A minibinder against a putative Leptospiraceae methyltransferase

The target was a putative 3-demethylubiquinone-9 3-methyltransferase of the glyoxalase superfamily, from Leptospiraceae. The sequence used may represent one domain of the protein.

Target sequence: MAAPKKKKTSGTKTKSNSKKLDYHANPTHSITPFLMFNANIEEVAKFYASVFKKSKIITANPMQGEFILNGQKFTAYNGGPEFKFTWGVSFMISVETQREVDYYWNALLANGGKESMCGWLQDQFGMYWQVTPKILLQLISHKDPIKAERATQAMLKMRKIDIATLKEAVS

Starting minibinder, 82 residues: MSPEEREQRTLGLAAFVGWFFWLAYQVFDRTKKGLPMKEVRARLQAMIRHMEEVVKDNPEALAAHNRAARALMRDVDEELRK

Computed backbone of the complex, before any changes:
């Protein structure tokens, strides 16, 4: 989507030299995930802010919050025990290096997260994430079909994605 | 294993099927521009066989797998006929 007009942010105009999130003035941020947790939202916001280094908590109390993670705005509410996230919605963190894979994997699994296959995990608050190195598609689509197949087989045995193992499969 | 735990395990495996076939479409799009379509077809069939092994013992995930595989191969076969 193009950014059809330039408007200053309305509620928080003093923060940085970049354009601030203004729901109506910058269409690149016109879609905001609203997440209903069964948890204290102040704790949720602090957890995600500790994971995503480019983050900002705009507001957070036990019932509701608004925060930015790696430039993406989220809003959250404590919906109570009837609300559970589904495997049908997840957020993908695309990274370049194994150090970044290891960092997000370990950080998001902290305090009772659950790992799953092929870079998938569920964090302590029940949200689903994928920690995916950008090179993955290149390796499983290698020009040599034997190497591509080896990379796919290696990937399918993984929980956390290991780039070195994928590279060995194609060597 | 509780019924809720079993359902979540099945749903998680079905989500992996969906994600894997999304990835297979990315491979299809990436390779069809530079490889013979018969080779593209063969590598996608290999991907399908490997994912089938992952899900073969879960009936719901296998059903999702088979539906996704048929859809992918229909699209591949249409491209091959061009």
């Amino acid at each position: 989507m193009a950014a059809p007009k330039k408007k200053k942010t309305s509620g928080t105009k003093t923060k940085s030299n970049s354009k601030k999130l203004d729901y109506h003035a910058n269409p690149t941020h016109s879609i905001t995930p609203f997440l209903m947790f069964n948890a204290n939202i102040e704790e949720v916001a602090k957890f995600y802010a500790s994971v995503f280094k480019k983050s900002k908590i705009i507001t957070a109390n036990p019932m509701q919050g608004e925060f930015i993670l790696n430039g993406q705005k989220f809003t959250a509410y404590n919906g109570g025990p009837e609300f559970k996230f589904t495997w049908g919605v997840s957020f993908m963190i695309s990274v370049e290096t194994q150090r970044e894979v290891d960092y997000y994997w370990n950080a998001l699994l902290a305090n009772g997260g659950k790992e799953s296959m092929c870079g998938w995990l569920q964090d302590q608050f029940g949200m689903y994430w994928q920690v995916t190195p950008k090179i993955l598609l290149q390796l499983i689509s290698h020009k040599d079909p034997i190497k591509a197949e080896r990379a796919t087989q290696a990937m399918l045995k993984m929980r956390k994605i290991d780039i070195a193992t994928l590279k060995e499969a194609v060597s | 294993m509780s019924p809720e735990e079993r359902e979540q395990r099945t749903l998680g495996l079905a989500a992996f099927v969906g994600w894997f076939f999304w990835l297979a479409y990315q491979v299809f799009d990436r390779t069809k521009k530079g490889l013979p379509m018969k080779e593209v077809r063969a590598r996608l069939q290999a991907m399908i066989r490997h994912m089938e092994e992952v899900v073969k013992d879960n009936p719901e995930a296998l059903a999702a797998h088979n539906r996704a595989a048929r859809a992918l191969m229909r699209d591949v076969d249409e491209e091959l006929r061009k």

The site on the target ran from the loop residue W87, across strand residues including M117, W120 and Q130, to a largely helical region spanning L136 to L156. The binder's first helix lay along this surface, while its second helix met the target mainly between H142 and L156.

All structures and effects on binding described here are computed estimates that have not been tested experimentally. Each candidate was made from the best design so far, the incumbent, and compared with it.

1. Q8E, in the binder's first helix, ranked better than the start. Q8 had hydrogen-bonded to target W87, partly through the backbone. E8 bonded to both W87 and Y128 of the target, although binder A15 lost contact with target W120. A carboxylate may suit the hydrogen-bond donors on these aromatic side chains better than a neutral amide does. The swap was carried forward.

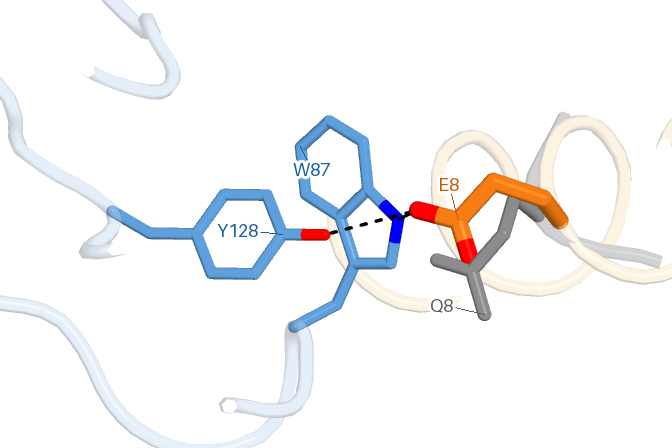
Q8E, with the old side chain in gray, the new one in orange and target W87 and Y128 in blue. The close-ups each come from a single predicted structure, whose polar contacts are dashed; the text counts only contacts that most of the models share.

2. R43W, in the second helix, was predicted to be very damaging. R43 had hydrogen-bonded to the backbone of target H142 and K143 and rested against P145, whereas the tryptophan candidate could not be placed reliably on the target. A rigid indole probably cannot reproduce arginine's flexible reach toward the loop's carbonyls. R43 stayed.

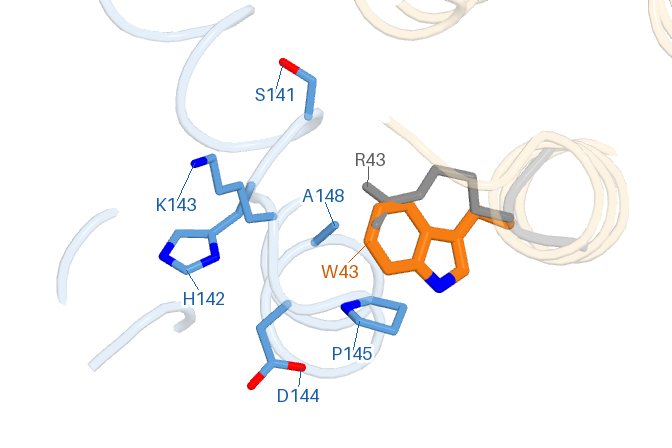
R43W, overlaid on the earlier design's pose, beside target S141 to P145 and A148.

3. V27W, in the first helix, brought a large predicted loss and was dropped. Valine had packed against target I140; tryptophan instead met S141, P145 and A148 and bonded to the H142 backbone. Binder T31, L35 and R43 gained contacts, but W22, L23 and Q26 lost their packing with target M92, M155 and L137, respectively. The bulky ring seems to have shifted the helix at the expense of the central interface.

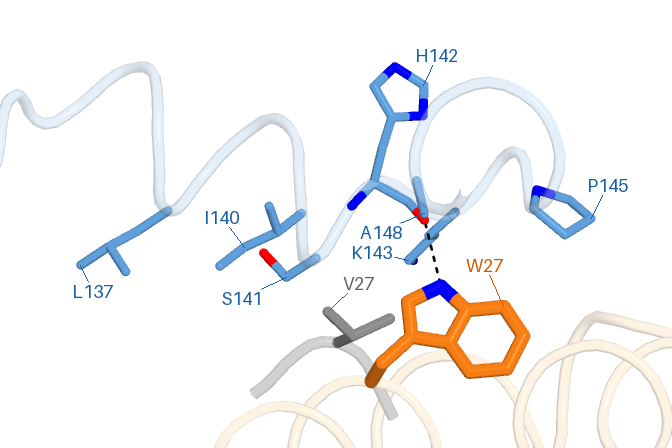
V27W among target L137, I140 to K143, P145 and A148.

4. L23F and M51Q, one in each helix, together ranked far worse. Binder L23 had fitted against target I140 and M155, while M51 only grazed target L156. No dependable bound arrangement emerged for the pair. Phenylalanine may have crowded the leucine's space, or glutamine may have disturbed the binder's own packing, but the effects could not be separated. Neither was kept.

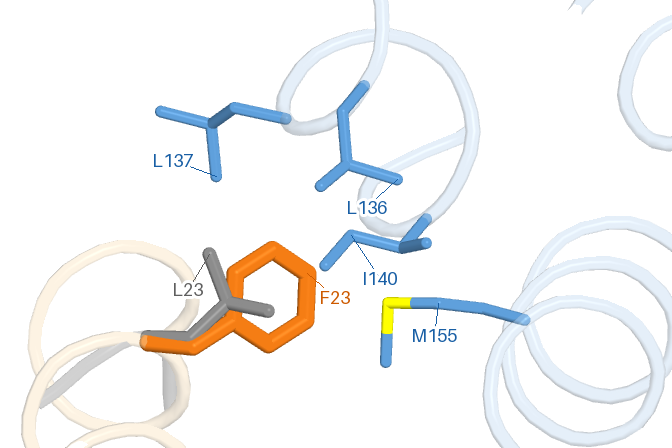
L23F, superimposed on the earlier design's pose, with target L136, L137, I140 and M155.

5. E8R was far inferior by the score, so glutamate remained. In place of a complex with E8 bonded to target W87 and Y128, the modeling gave only an uncertain placement. Arginine is longer, oppositely charged and a hydrogen-bond donor, which plausibly made it a poor partner for groups that had been donating to glutamate.

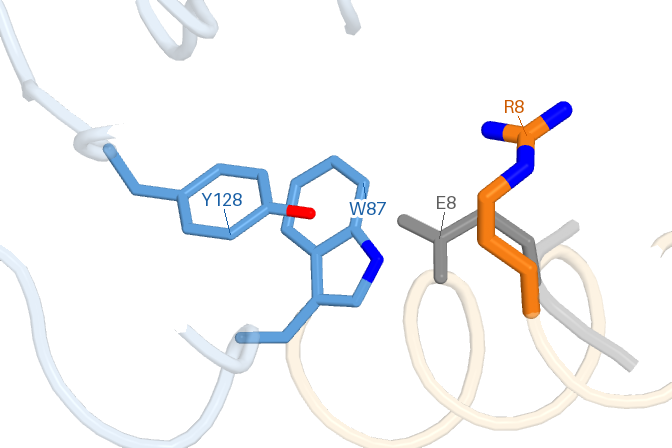
E8R next to target W87 and Y128.

6. A15L, in the first helix, ranked far worse than the incumbent and was set aside. The alanine methyl had sat directly against target W87, and with leucine the binder had no well-defined position. Both residues are hydrophobic and favor helices, so lack of room was the likeliest explanation.

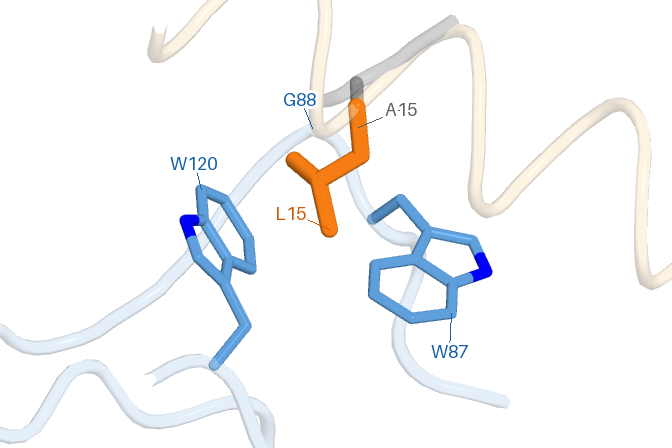
A15L, laid over the earlier design's pose, near target W87, G88 and W120.

7. L13A with A15S, both in the first helix, produced a large predicted loss. Binder L13 had only brushed target M117, and A13 made no consistent contact. S15 still touched target W87, yet binder E8 lost its bonds to W87 and Y128, and binder F20 parted from target T152. Serine's polarity or weaker helix preference may have unsettled the fit, though removing the leucine could also have contributed. The incumbent stood.

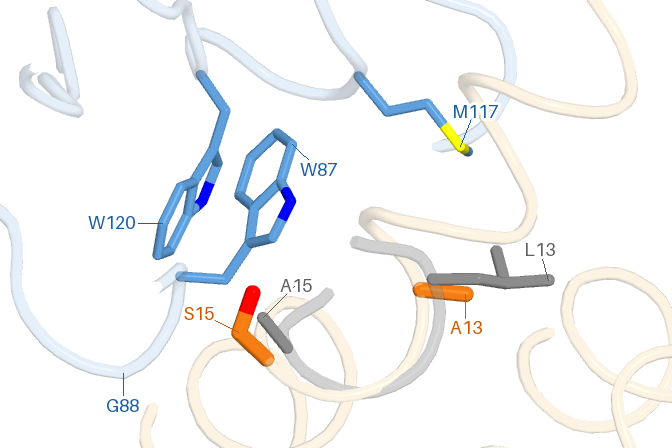
A15S and L13A with target W87, G88, M117 and W120.

8. A15D and A46Y were predicted to be severely damaging in combination and were discarded. Binder A15 had lain against target W87, while A46, in the second helix, scarcely reached target E149. The candidate yielded no trustworthy complex. Burying a charge against the tryptophan would probably be costly, but the tyrosine's share of the loss was unknown.

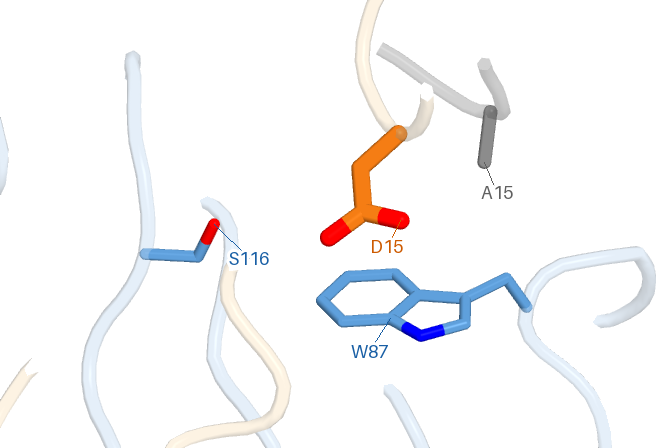
A15D, overlaid on the earlier design's pose, beside target W87 and S116.

9. W19L plus L23Y, in the middle of the first helix, ranked far worse. Binder W19 had packed against target C118, W120 and M155 and hydrogen-bonded to Q130, with L23 covering target I140 and M155. After the swaps, the binding geometry was unresolved. Leucine lacks the indole's breadth and its NH donor, and tyrosine brings bulk and a hydroxyl to a nonpolar patch, so either could have been responsible. Both original residues stayed.

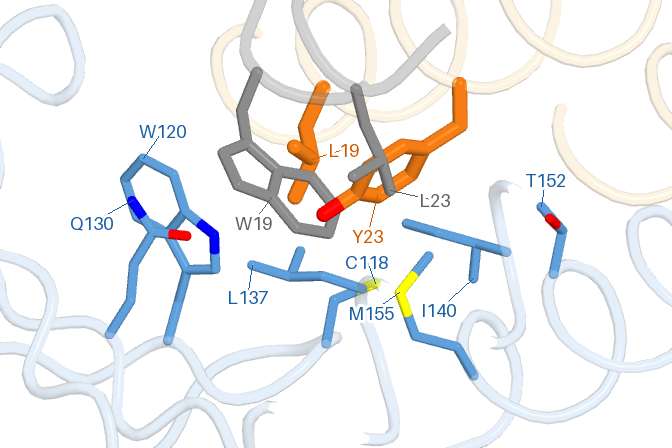
W19L and L23Y among target C118, W120, Q130, L137, I140, T152 and M155.

10. E8D was predicted to be tolerated, ranking about level with the incumbent, which kept E8. The shorter aspartate gave up the bond to target Y128 and engaged W87 as the original glutamine had. This suggested that negative charge mattered more here than reaching Y128.

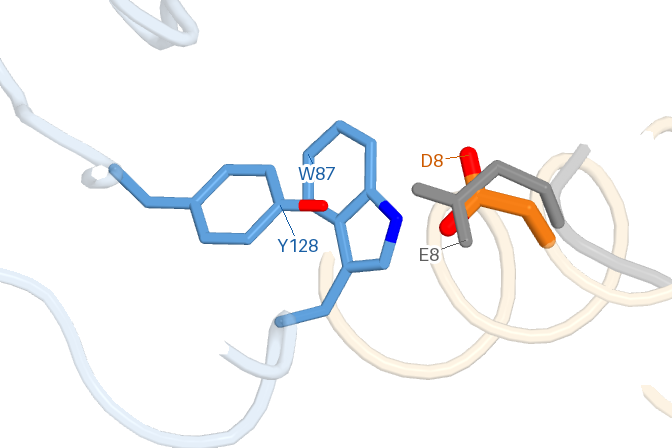
E8D alongside target W87 and Y128.

11. F16L, in the first helix, was a predicted gain and became part of the incumbent. Phenylalanine had contacted target M117, C118 and L156, and leucine retained M117 and C118. Elsewhere, binder A15 regained target W120, and binder T31 came against target S141. The smaller side chain may have let the helix seat more closely, outweighing the contact it surrendered.

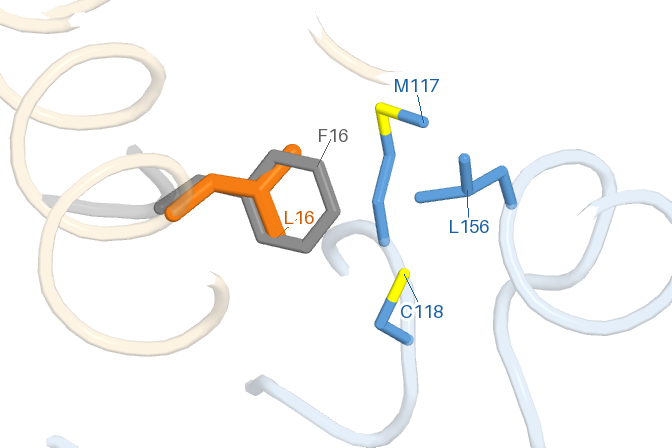
F16L with target M117, C118 and L156.

12. A15P proved far inferior by the score and was not adopted. Proline kept alanine's packing against target W87 and W120, but binder E8 lost its hydrogen bonds to target W87 and Y128. Lacking a backbone NH, proline probably distorted the helix enough to displace the glutamate two turns away.

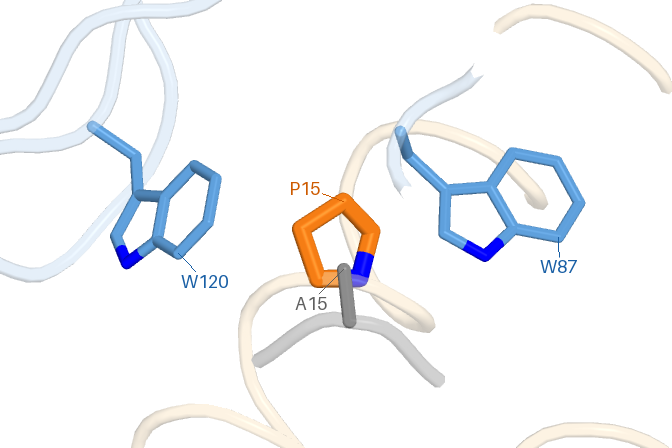
A15P near target W87 and W120.

13. L11K and G12E, neighbors in the first helix, were jointly predicted to be advantageous, and both were carried forward. K11 leaned on target W87 as leucine had. Where glycine had made only glancing contact, E12 packed against W87 and hydrogen-bonded to target S116. Target S141, however, lost its packing with binder V27 and its bond to binder R30. The new E12 contacts and a steadier helix without glycine could explain the gain, but neither swap was tested alone.

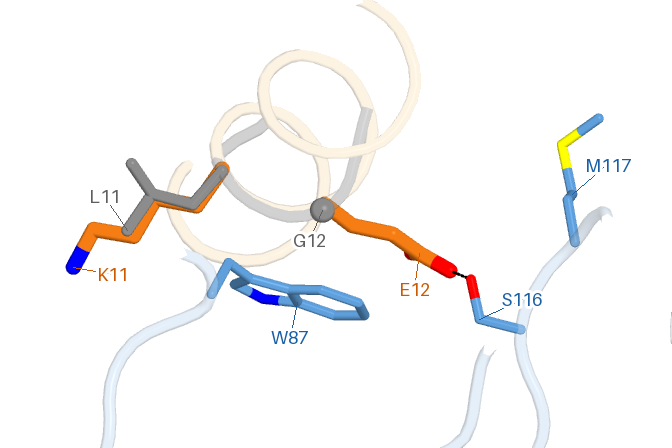
G12E and L11K beside target W87, S116 and M117.

14. T31L in the first helix and H50R in the second ranked far worse, leaving the incumbent in place. L31 only skimmed target S141, against which threonine had packed. H50 had hydrogen-bonded to target E149 and packed against it and Q153; R50 kept only Q153 and sat near the target's positively charged K157. Binder R30 and E39 also lost contact with target Q138 and P145, respectively. Charge repulsion and the missing E149 bond were plausible causes, though T31L could not be excluded.

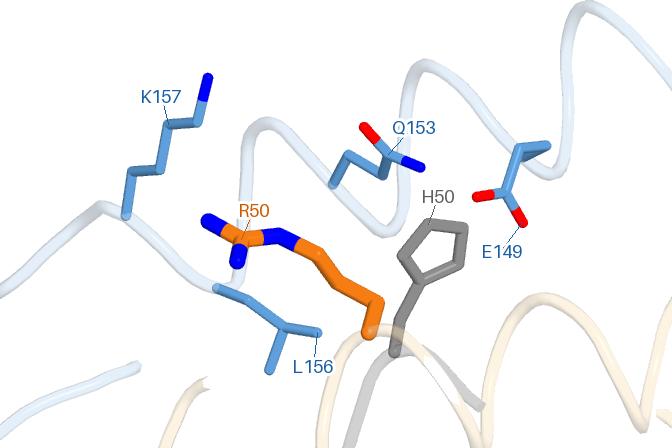
H50R among target E149, Q153, L156 and K157.

15. E8K combined with F20D gave a large predicted loss, and neither was retained. Binder E8 had bonded to target W87 and Y128, and F20 had covered target T152, M155 and L156. The candidate found no convincing position on the target. Lysine repeated the charge reversal of E8R, while aspartate put a charge on a mostly hydrophobic surface, so both may have done harm.

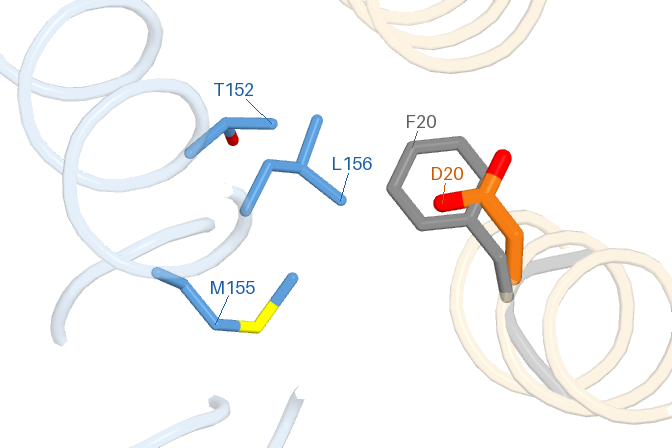
F20D, superimposed on the earlier design's pose, with target T152, M155 and L156.

16. A15W and L23G together were far inferior by the score, and the incumbent was unchanged. Binder A15 had nestled against target W87 and W120, and L23 against target I140 and M155. The new complex was too uncertain for contacts to be assigned. Tryptophan probably overfilled one position while glycine emptied the other and loosened the helix, although their separate effects were unknown.

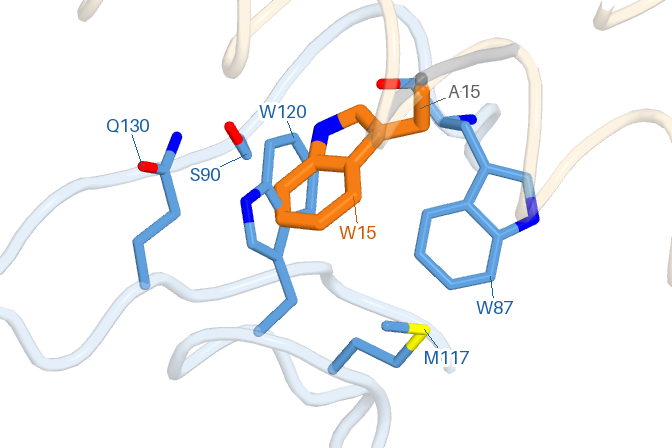
A15W, laid over the earlier design's pose, near target W87, S90, M117, W120 and Q130.

The best design overall was candidate 13, which carried Q8E, L11K, G12E and F16L. It ranked far better than the start, and its interface was predicted with confidence.

Final sequence: MSPEEREERTKELAALVGWFFWLAYQVFDRTKKGLPMKEVRARLQAMIRHMEEVVKDNPEALAAHNRAARALMRDVDEELRK

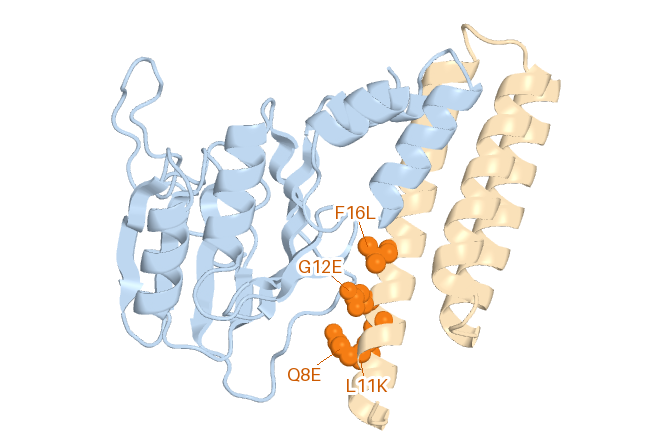
The whole final complex, with the target in pale blue, the binder in pale orange and side chains that differ from the start as orange spheres.

The predictions favored a first helix that fitted closely around target W87. On the binder, that meant glutamate or aspartate at position 8, alanine at 15, and the K11 and E12 pair, with leucine preferred to phenylalanine at 16 against target M117. Further along, binder W19, F20, L23 and V27 covered the hydrophobic surface formed by target W120, I140, M155 and L156. The models supported aromatic residues at 19 and 20 and moderately sized aliphatic ones at 23 and 27, although 19, 20 and 23 were changed only in paired swaps. Binder W22, Q26, R30 and V54 also made contacts but were never varied.

On the second helix, the predictions favored arginine at 43 for the backbone of target H142 and K143 and, less certainly, histidine at 50 for target E149. They argued against positive charge at binder position 8, bulk or proline at 15, and tryptophan at 27 or 43. Paired swaps also cast doubt on polar residues at 15, a charge at 20 and an arginine close to target K157.